Target, a DUF2268 domain-containing putative Zn-dependent protease from Lysinibacillus: MAVVSTDKWLNEFVNARKFTRKDELTSLQCSILCNRLVKLFRDGLPEEIHYTLQQQGLFLPHEEVDVEKLKKQKVWDCVQQEFLYLQRKWNGPSIPIYIFPITQQQTITNKNGVAYPHSLFLFVGDLQKQELQALFAHEYNHVCRIHILKKNFR

Starting binder, a 70-residue minibinder: MNPENLTEEQKARVMKIVLEMDEDNITEEDVKELKEIFGPDSYFGKKAQRAYERKSAKFLEKILLQPLFH

Computed backbone of the complex, before any changes:
């Protein structure tokens, strides 16, 4: 299963923010949370996850995270089904797919994902099903293109 | 239009437009097309509009910063 079930992790993240004295999580707190996410899939890199979430603004103190909205939209199931379809269609790699709520920073920068050679981060806002499918297809296409380029230069 | 059931041709068209957004190459017609497919207030409708406006702002900034020797 390529899609990481991040909903429990997101609840832990929200709770950690509620009960901190500071407006923002410390670097150590973020590292601990990211290590837990790696354990869900065994293939992630804690530094990559931490860096990606930090750069996308998830750890900023004013970010509000709505886990229940993602659950109601069945985001993880929808992306998993689209992954199975596109992986077969494009003969693409199986990689961990991490799904998070879109941040205020990402709304401003107009970015919704980060594609690495070995992982994919998807940041989901208020999307129709077809829009979620298109967003994922776009980001997964980048992963597939990276893998094709690596094959051709070896 | 029923947004849950895009045709394969619509999916291909959407993929092309999203790629053009990545390359900072989106046109006004592309924005209109995404708004027609998904709705004017849809996520991709708004995303495309922002991308087009950013492209336009970069173009104006480039013109305004060009030396007078043009």
């Amino acid at each position: 299963m390529a899609v990481v079930s991040t909903d429990k992790w997101l609840n832990e993240f929200v709770n950690a923010r509620k009960f901190t004295r500071k407006d923002e999580l410390t670097s150590l707190q973020c590292s601990i949370l990211c290590n837990r996410l790696v354990k869900l899939f065994r293939d992630g890199l804690p530094e990559e996850i931490h860096y990606t979430l930090q750069q996308q603004g998830l750890f900023l103190p004013h970010e509000e995270v709505d886990v229940e909205k993602l659950k109601k939209q069945k985001v993880w199931d929808c992306v998993q089904q689209e992954f199975l379809y596109l992986q077969r269609k494009w003969n693409g790699p199986s990689i961990p797919i991490y799904i998070f709520p879109i941040t205020q920073q990402q709304t401003i920068t107009n970015k919704n994902g980060v594609a690495y050679p070995h992982s994919l981060f998807l940041f989901v806002g208020d999307l129709q099903k077809q829009e979620l499918q298109a967003l994922f297809a776009h980001e997964y296409n980048h992963v597939c293109r990276i893998h094709i380029l690596k094959k051709n230069f070896r | 239009m029923n947004p849950e059931n895009l045709t394969e041709e619509q999916k291909a068209r959407v993929m092309k437009i999203v790629l053009e957004m990545d390359e900072d190459n989106i046109t006004e017609e592309d924005v209109k097309e995404l708004k027609e497919i998904f709705g004017p207030d849809s996520y991709f409708g708004k995303k495309a509009q922002r991308a087009y406006e950013r492209k336009s702002a970069k173009f104006l900034e480039k013109i305004l910063l060009q030396p007078l020797f043009h």

The target site comprises a helical stretch from Lys129 to Arg145, another around Glu82, Tyr85 and Trp90, and neighboring segments that include the Asn110–Asn112 loop. All structures and binding outcomes here are computed, not measured.

Each step makes swaps in the reference, the best binder so far. The starting binder cannot be placed reliably on the target, so its contacts are unknown.

## Step 1: R50K/R54K

Problem: Two arginines in binder helix 3 become lysines. Is R50K/R54K predicted to impair binding?

Solution: Yes, predicted binding is impaired. Both charges are kept, and with no reliable pose, contacts cannot explain the loss.

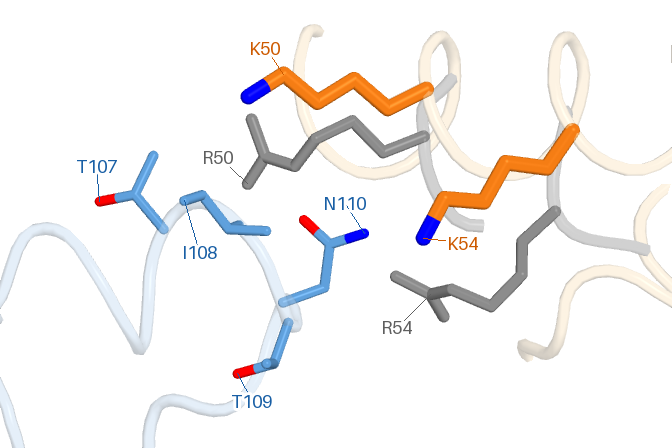
R50K/R54K near target Ile108 and Asn110, with old side chains gray, new ones orange and target residues blue. Dashes in these pictures mark polar contacts in a single prediction; the text counts only contacts that most of the models share.

## Step 2: F44R/R50K

Problem: In binder helix 3, Phe44 becomes arginine and Arg50 lysine. Is this likely to strengthen binding?

Solution: No, it is predicted to weaken it. Placement remains uncertain, and neither swap can be blamed alone.

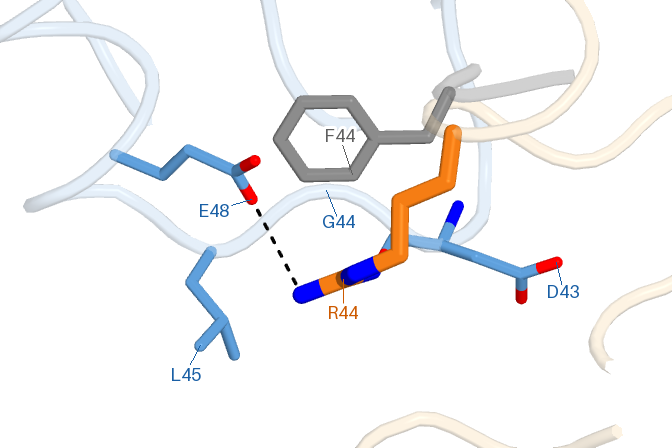
F44R near target Asp43, Leu45 and Glu48, with the old binder laid onto the new pose.

## Step 3: D22E

Problem: Binder Asp22, in helix 1, becomes a longer acid. Tag the variant better, worse or tie.

Solution: A predicted tie. No dependable pose emerges, and the starting design remains the reference.

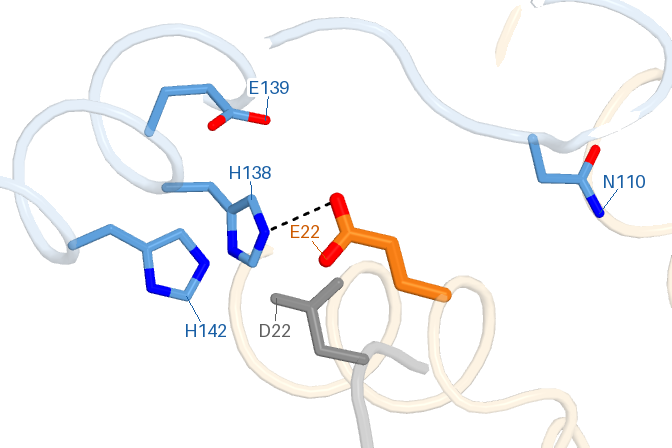
D22E near target His138, Glu139 and His142.

## Step 4: L19Y/F44L

Problem: Binder helix 1 gains an aromatic ring while helix 3 loses one. True or false: L19Y/F44L would favor binding.

Solution: True, as modelled, and both swaps carry forward. A defined pose appears: binder Leu44 nestles against target Glu131 and Leu135, its backbone hydrogen-bonding to Glu131, while binder Tyr19 grazes target His138 and Arg145. Leucine may fit better than a rigid ring, but neither swap is tested alone.

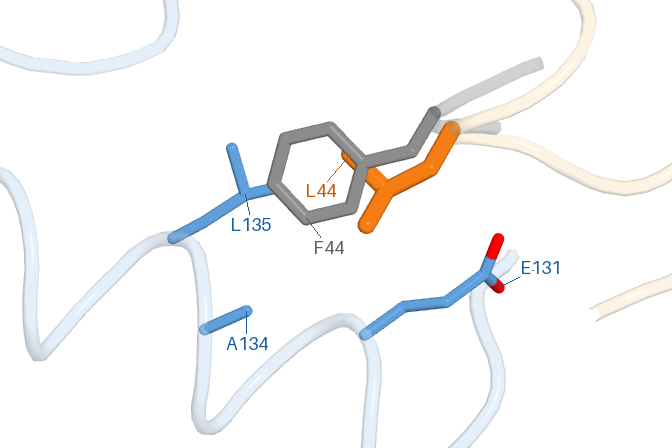
F44L beside target Glu131, Ala134 and Leu135.

## Step 5: K47P

Problem: Binder Lys47, in helix 3, hydrogen-bonds to target Asn110 and Asn112 and rests against Leu135. Should K47P be considered a gain-of-binding variant?

Solution: No, predicted binding falls sharply, and the pose becomes uncertain. Proline lacks lysine's hydrogen-bond donors and probably distorts the helix.

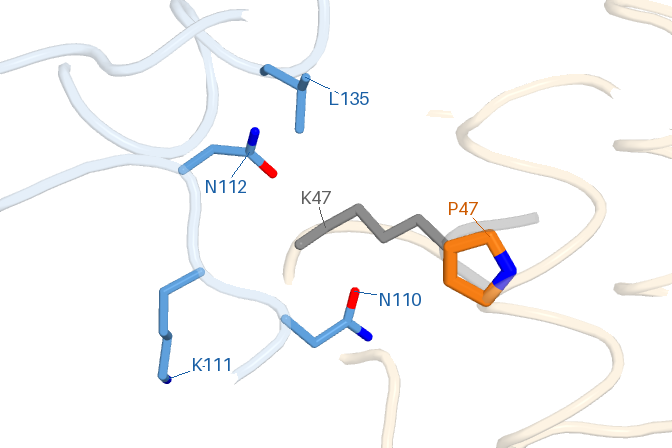
K47P laid onto the earlier pose, near target Asn110, Asn112 and Leu135.

## Step 6: K47L

Problem: Leucine replaces binder Lys47, which contacts target Asn110, Asn112 and Leu135. Does this loosen the binder's hold?

Solution: Yes, the predicted hold is greatly reduced, with no clear pose. Leucine suits helices, so lost hydrogen bonding is a likelier cause than helix damage.

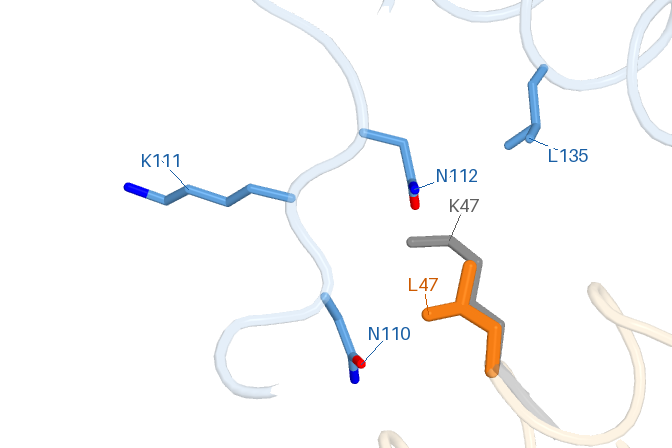
K47L near target Asn110, Asn112 and Leu135.

## Step 7: K47N

Problem: Binder Lys47, partner of target Asn110 and Asn112, becomes a polar amide. Does K47N impair binding?

Solution: Yes, modelled binding is severely impaired and placement is unreliable. Polarity alone seems insufficient without lysine's reach or charge.

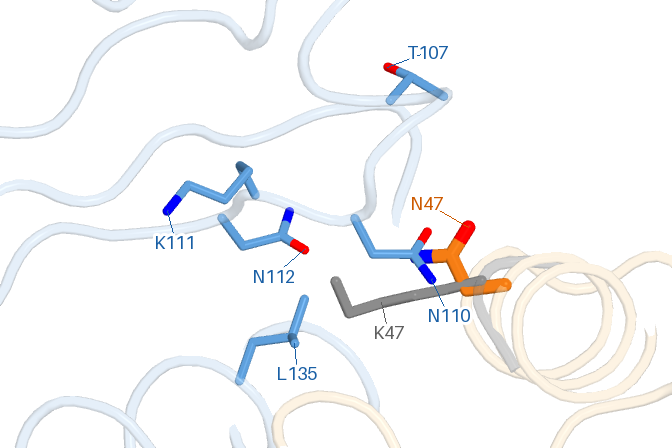
K47N near target Thr107, Asn110 and Asn112.

## Step 8: L6H/L44K

Problem: Binder loop residue Leu6 touches target Gln130, and binder Leu44 touches target Glu131 and Leu135. Is L6H/L44K likely to strengthen binding?

Solution: No, it is expected to weaken it greatly, leaving no settled pose. Polar replacements probably spoil the leucines' packing, though their separate effects are unknown.

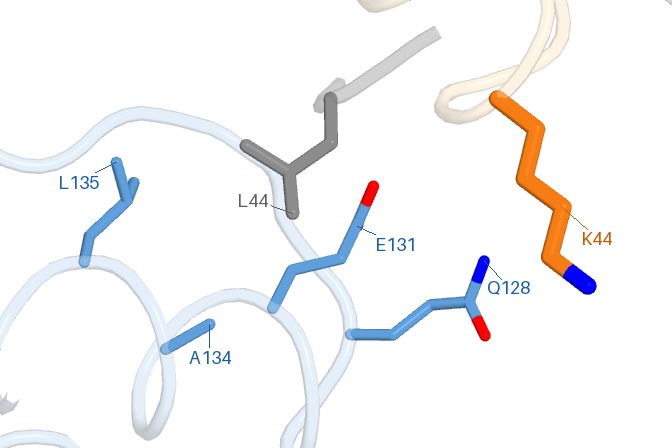
L44K laid onto the earlier pose, near target Glu131 and Leu135.

## Step 9: K47R/R50F

Problem: Binder Lys47 and Arg50 both hydrogen-bond to target Asn110. Tag K47R/R50F better, worse or tie.

Solution: Far worse in the prediction, without a trustworthy pose. Arginine may be too bulky at 47, and phenylalanine's ring cannot replace the hydrogen bond at 50. Either could be responsible.

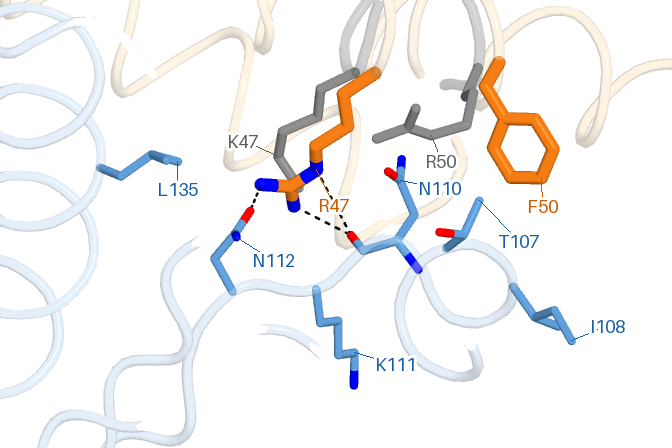
K47R/R50F near target Ile108, Asn110 and Asn112.

## Step 10: V18L

Problem: Binder Val18, in helix 1, lies against target His138. True or false: V18L would favor binding.

Solution: True, by a large predicted margin, and this becomes the reference. Leu18 reaches target Ala134 as well as His138. Binder Met15 gains packing against target Trp90 and His138, and binder Glu8 a salt bridge to target Lys89. Leucine probably seats the helix better, outweighing the contacts binder Asp22 loses with target Lys111 and His138, and binder Tyr43 with target Ile102.

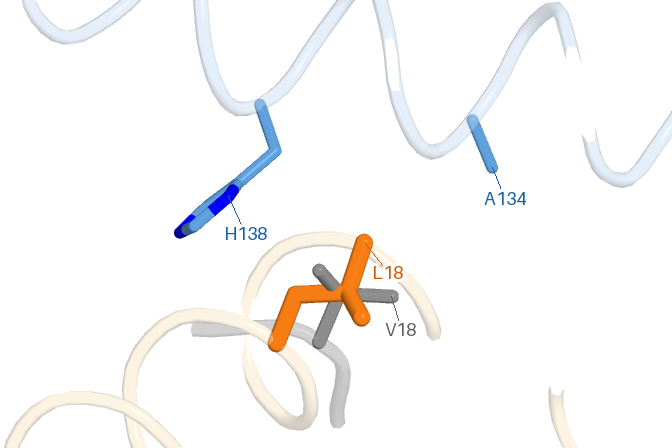
V18L beside target Ala134 and His138.

## Step 11: L44P

Problem: Binder Leu44 touches target Glu131 and Leu135, with a backbone hydrogen bond to Glu131. Is L44P a gain-of-binding variant?

Solution: No, computed binding drops steeply and the pose is no longer reliable. Proline has no backbone NH, so it probably sacrifices that bond along with leucine's packing.

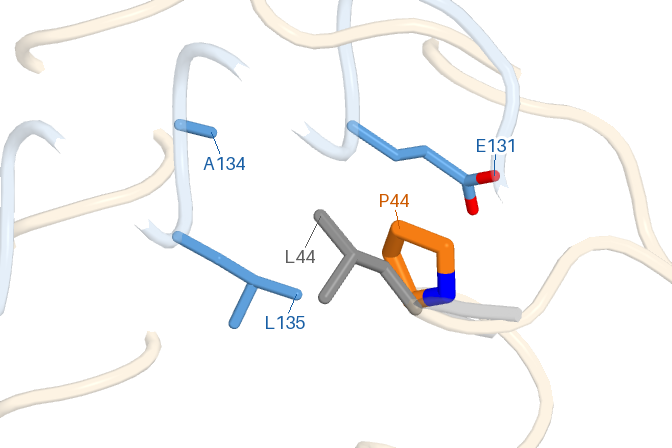
L44P laid onto the earlier pose, near target Glu131 and Leu135.

## Step 12: Y43W

Problem: Binder Tyr43, in helix 3, lies among target Asn112, Leu127 and Leu135, hydrogen-bonding to Asn112 and, through its backbone, Glu131. Does Y43W reduce the binder's hold?

Solution: Yes, the modelled hold is much reduced. Tryptophan additionally touches target Ile102, Gly125 and Asp126 but loses the Asn112 hydrogen bond. Binder Leu18 also leaves target Ala134, and binder Ser42 loses its bond to target Glu131. Tyrosine's hydroxyl and fit seem more valuable than extra surface.

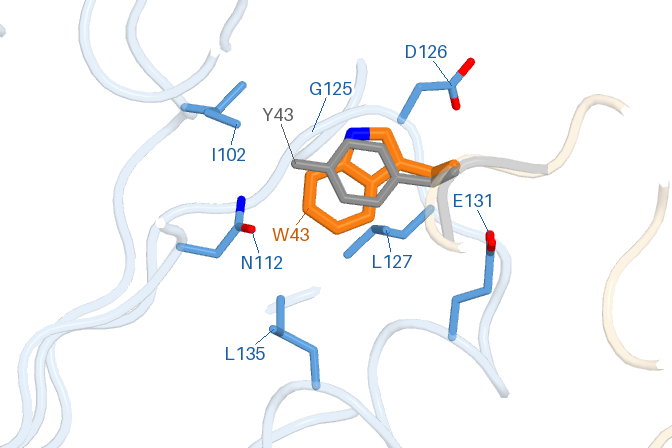
Y43W among target Ile102, Asn112, Leu127 and Leu135.

## Step 13: R50L

Problem: Binder Arg50, in helix 3, hydrogen-bonds to target Asn110. Does R50L impair binding?

Solution: Yes, predicted binding is badly impaired. Leucine rests on target Ile108 instead, while hydrogen bonds vanish between binder Lys47's backbone and target Asn110, and between binder Ser42 and target Glu131. Arginine probably steadies this polar network.

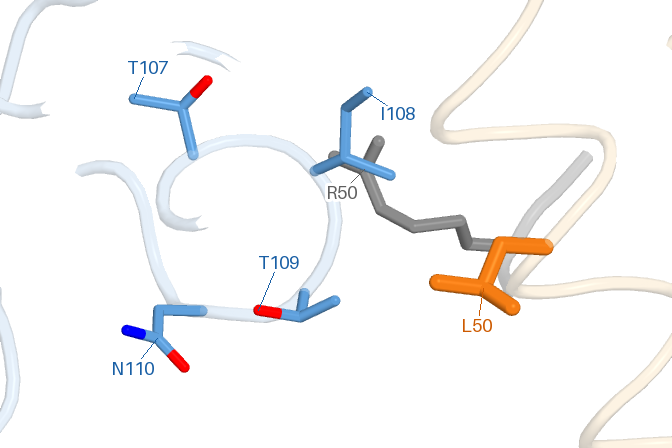
R50L near target Ile108 and Asn110.

## Step 14: L18I

Problem: Binder Leu18 contacts target Ala134 and His138. Is its isomer, isoleucine, likely to strengthen binding?

Solution: No, binding is predicted to weaken greatly. Ile18 keeps those contacts, but binder Tyr19 disengages from target His138 and Asn141. Like valine, isoleucine branches next to the backbone, which may seat the helix less well.

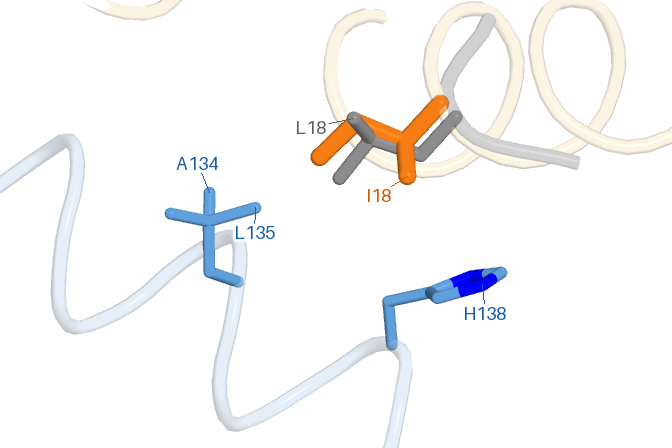
L18I beside target Ala134, Leu135 and His138.

## Step 15: M1L/D22G

Problem: Binder Met1, in a loop, has no lasting target contact, while binder Asp22 hydrogen-bonds to target His138 and His142. Tag M1L/D22G better, worse or tie.

Solution: Far worse, as computed. Neither new residue engages steadily, and binder Leu18 and Tyr19 lose contacts, although binder Lys11 gains a salt bridge to target Glu82. Losing the histidine bonds to flexible glycine is a plausible cause, but is not isolated.

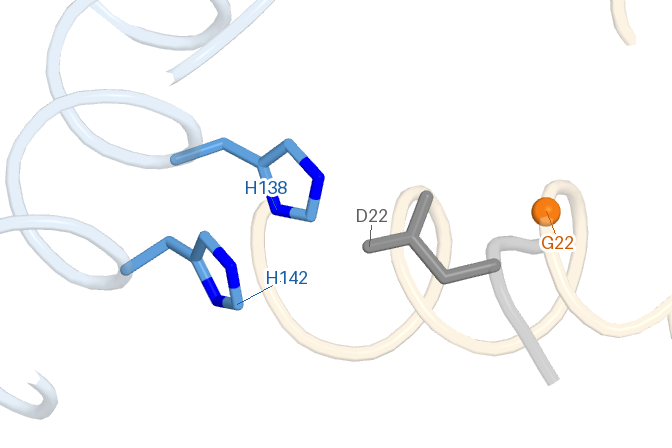
D22G near target His138 and His142.

## Step 16: E8N/F38L/R54F

Problem: Binder Glu8 (helix 1) bonds to target Tyr85 and Lys89, binder Phe38 (helix 2) contacts target Gln128, Gln130 and Glu131, and binder Arg54 (helix 3) hydrogen-bonds to the backbone of target Ile108 and Thr109. Should E8N/F38L/R54F count as a gain of binding?

Solution: No, it is a large predicted loss, with no reliable placement. Anchors on all three helices change together, so blame cannot be assigned.

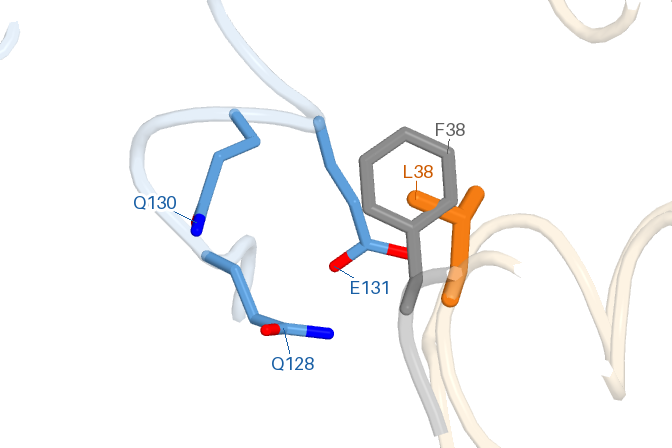
F38L near target Gln128, Gln130 and Glu131.

## Step 17: M1K/F38L

Problem: Binder Met1 has no stable target partner, and binder Phe38 lies across target Gln130 and Glu131. Does M1K/F38L loosen the hold?

Solution: Yes, the predicted hold is far weaker. Lys1 stays unengaged, while Leu38 keeps target Gln128 and Glu131 but loses Gln130. Binder Leu18, Ser42 and Tyr43 lose contacts, despite gains at binder Lys11, Val14 and Lys47. The ring's breadth may matter, though M1K could contribute.

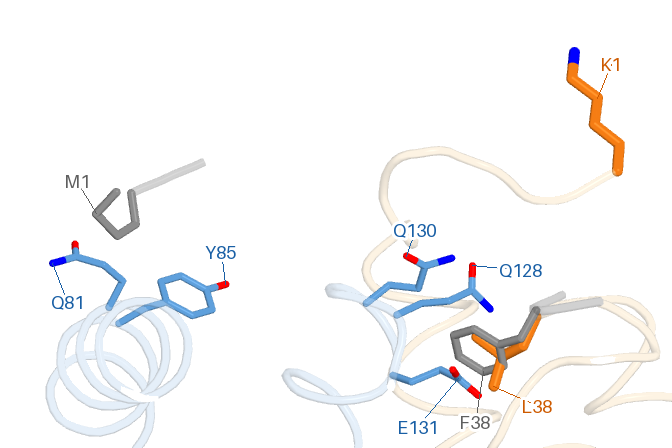
M1K/F38L with target Gln81, Tyr85, Gln130 and Glu131.

## Step 18: E4S/K11R/E20R

Problem: Binder Glu4 (loop) and Glu20 (helix 1) lack persistent target contacts, and binder Lys11 (helix 1) just brushes target Tyr85. True or false: E4S/K11R/E20R would favor binding.

Solution: True, predicted binding improves, and all three swaps enter the reference. Binder Arg11 forms a salt bridge with target Glu82, while binder Ser4 and the Pro3 backbone hydrogen-bond to target Gln133. Binder Arg20 stays unengaged. The added polar contacts probably help, but no single swap can be credited.

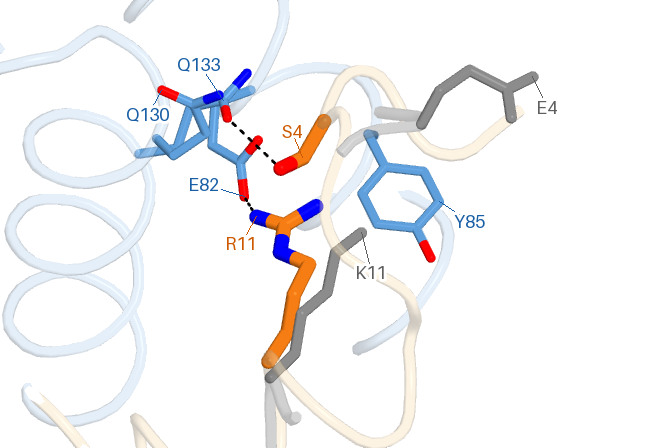
E4S/K11R near target Glu82, Tyr85 and Gln133.

## Step 19: Y19W

Problem: Binder Tyr19, in helix 1, touches target His138, Asn141, His142 and Arg145, hydrogen-bonding to Asn141. Is Y19W a gain-of-binding variant?

Solution: No, predicted binding is about the same, and the reference stays. Tryptophan keeps all but the His142 contact, and binder Lys47 gains packing against target Leu135. Either hydrogen-bonding aromatic seems acceptable.

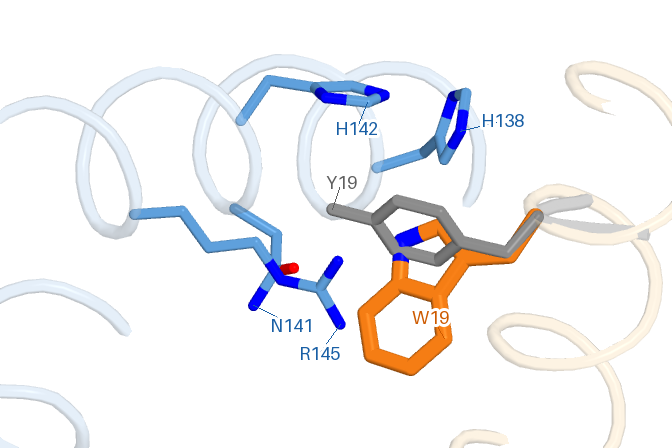
Y19W beside target His138, Asn141, His142 and Arg145.

## The resulting design

The best design, predicted to bind far better than the start, carries E4S/K11R/V18L/L19Y/E20R/F44L: MNPSNLTEEQRARVMKILYRMDEDNITEEDVKELKEIFGPDSYLGKKAQRAYERKSAKFLEKILLQPLFH

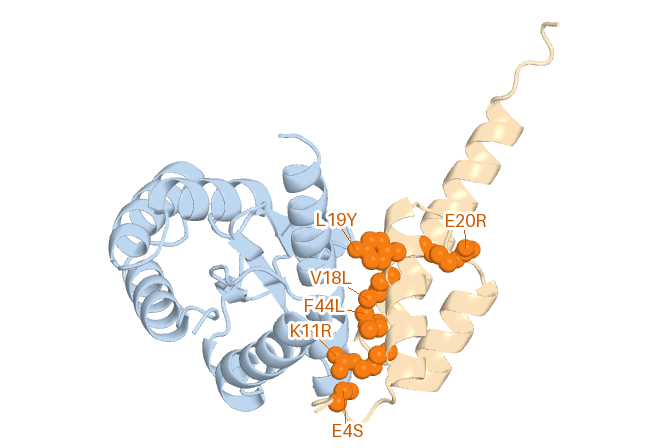
The final complex, with the target pale blue, the binder pale orange and side chains changed from the start as orange spheres.

Along the target's Ala134–Arg145 face, the predictions favor a binder with leucine at 18, tyrosine or tryptophan at 19, and Met15 packing alongside. Binder Asp22 pairs with the target histidines, and binder Leu44 and Phe38 cover target Glu131, although the evidence for these three comes largely from combined swaps.

At the target's Asn110–Asn112 loop, they favor well-placed hydrogen-bond donors: binder Tyr43, Lys47 and Arg50. At the edge, binder Ser4, Glu8 and Arg11 supply polar partners for target Gln133, Lys89 and Glu82, respectively.

In the binder, the predictions disfavor proline at 44 or 47, branching next to the backbone at 18, tryptophan at 43, and shorter or nonpolar replacements for Lys47 and Arg50.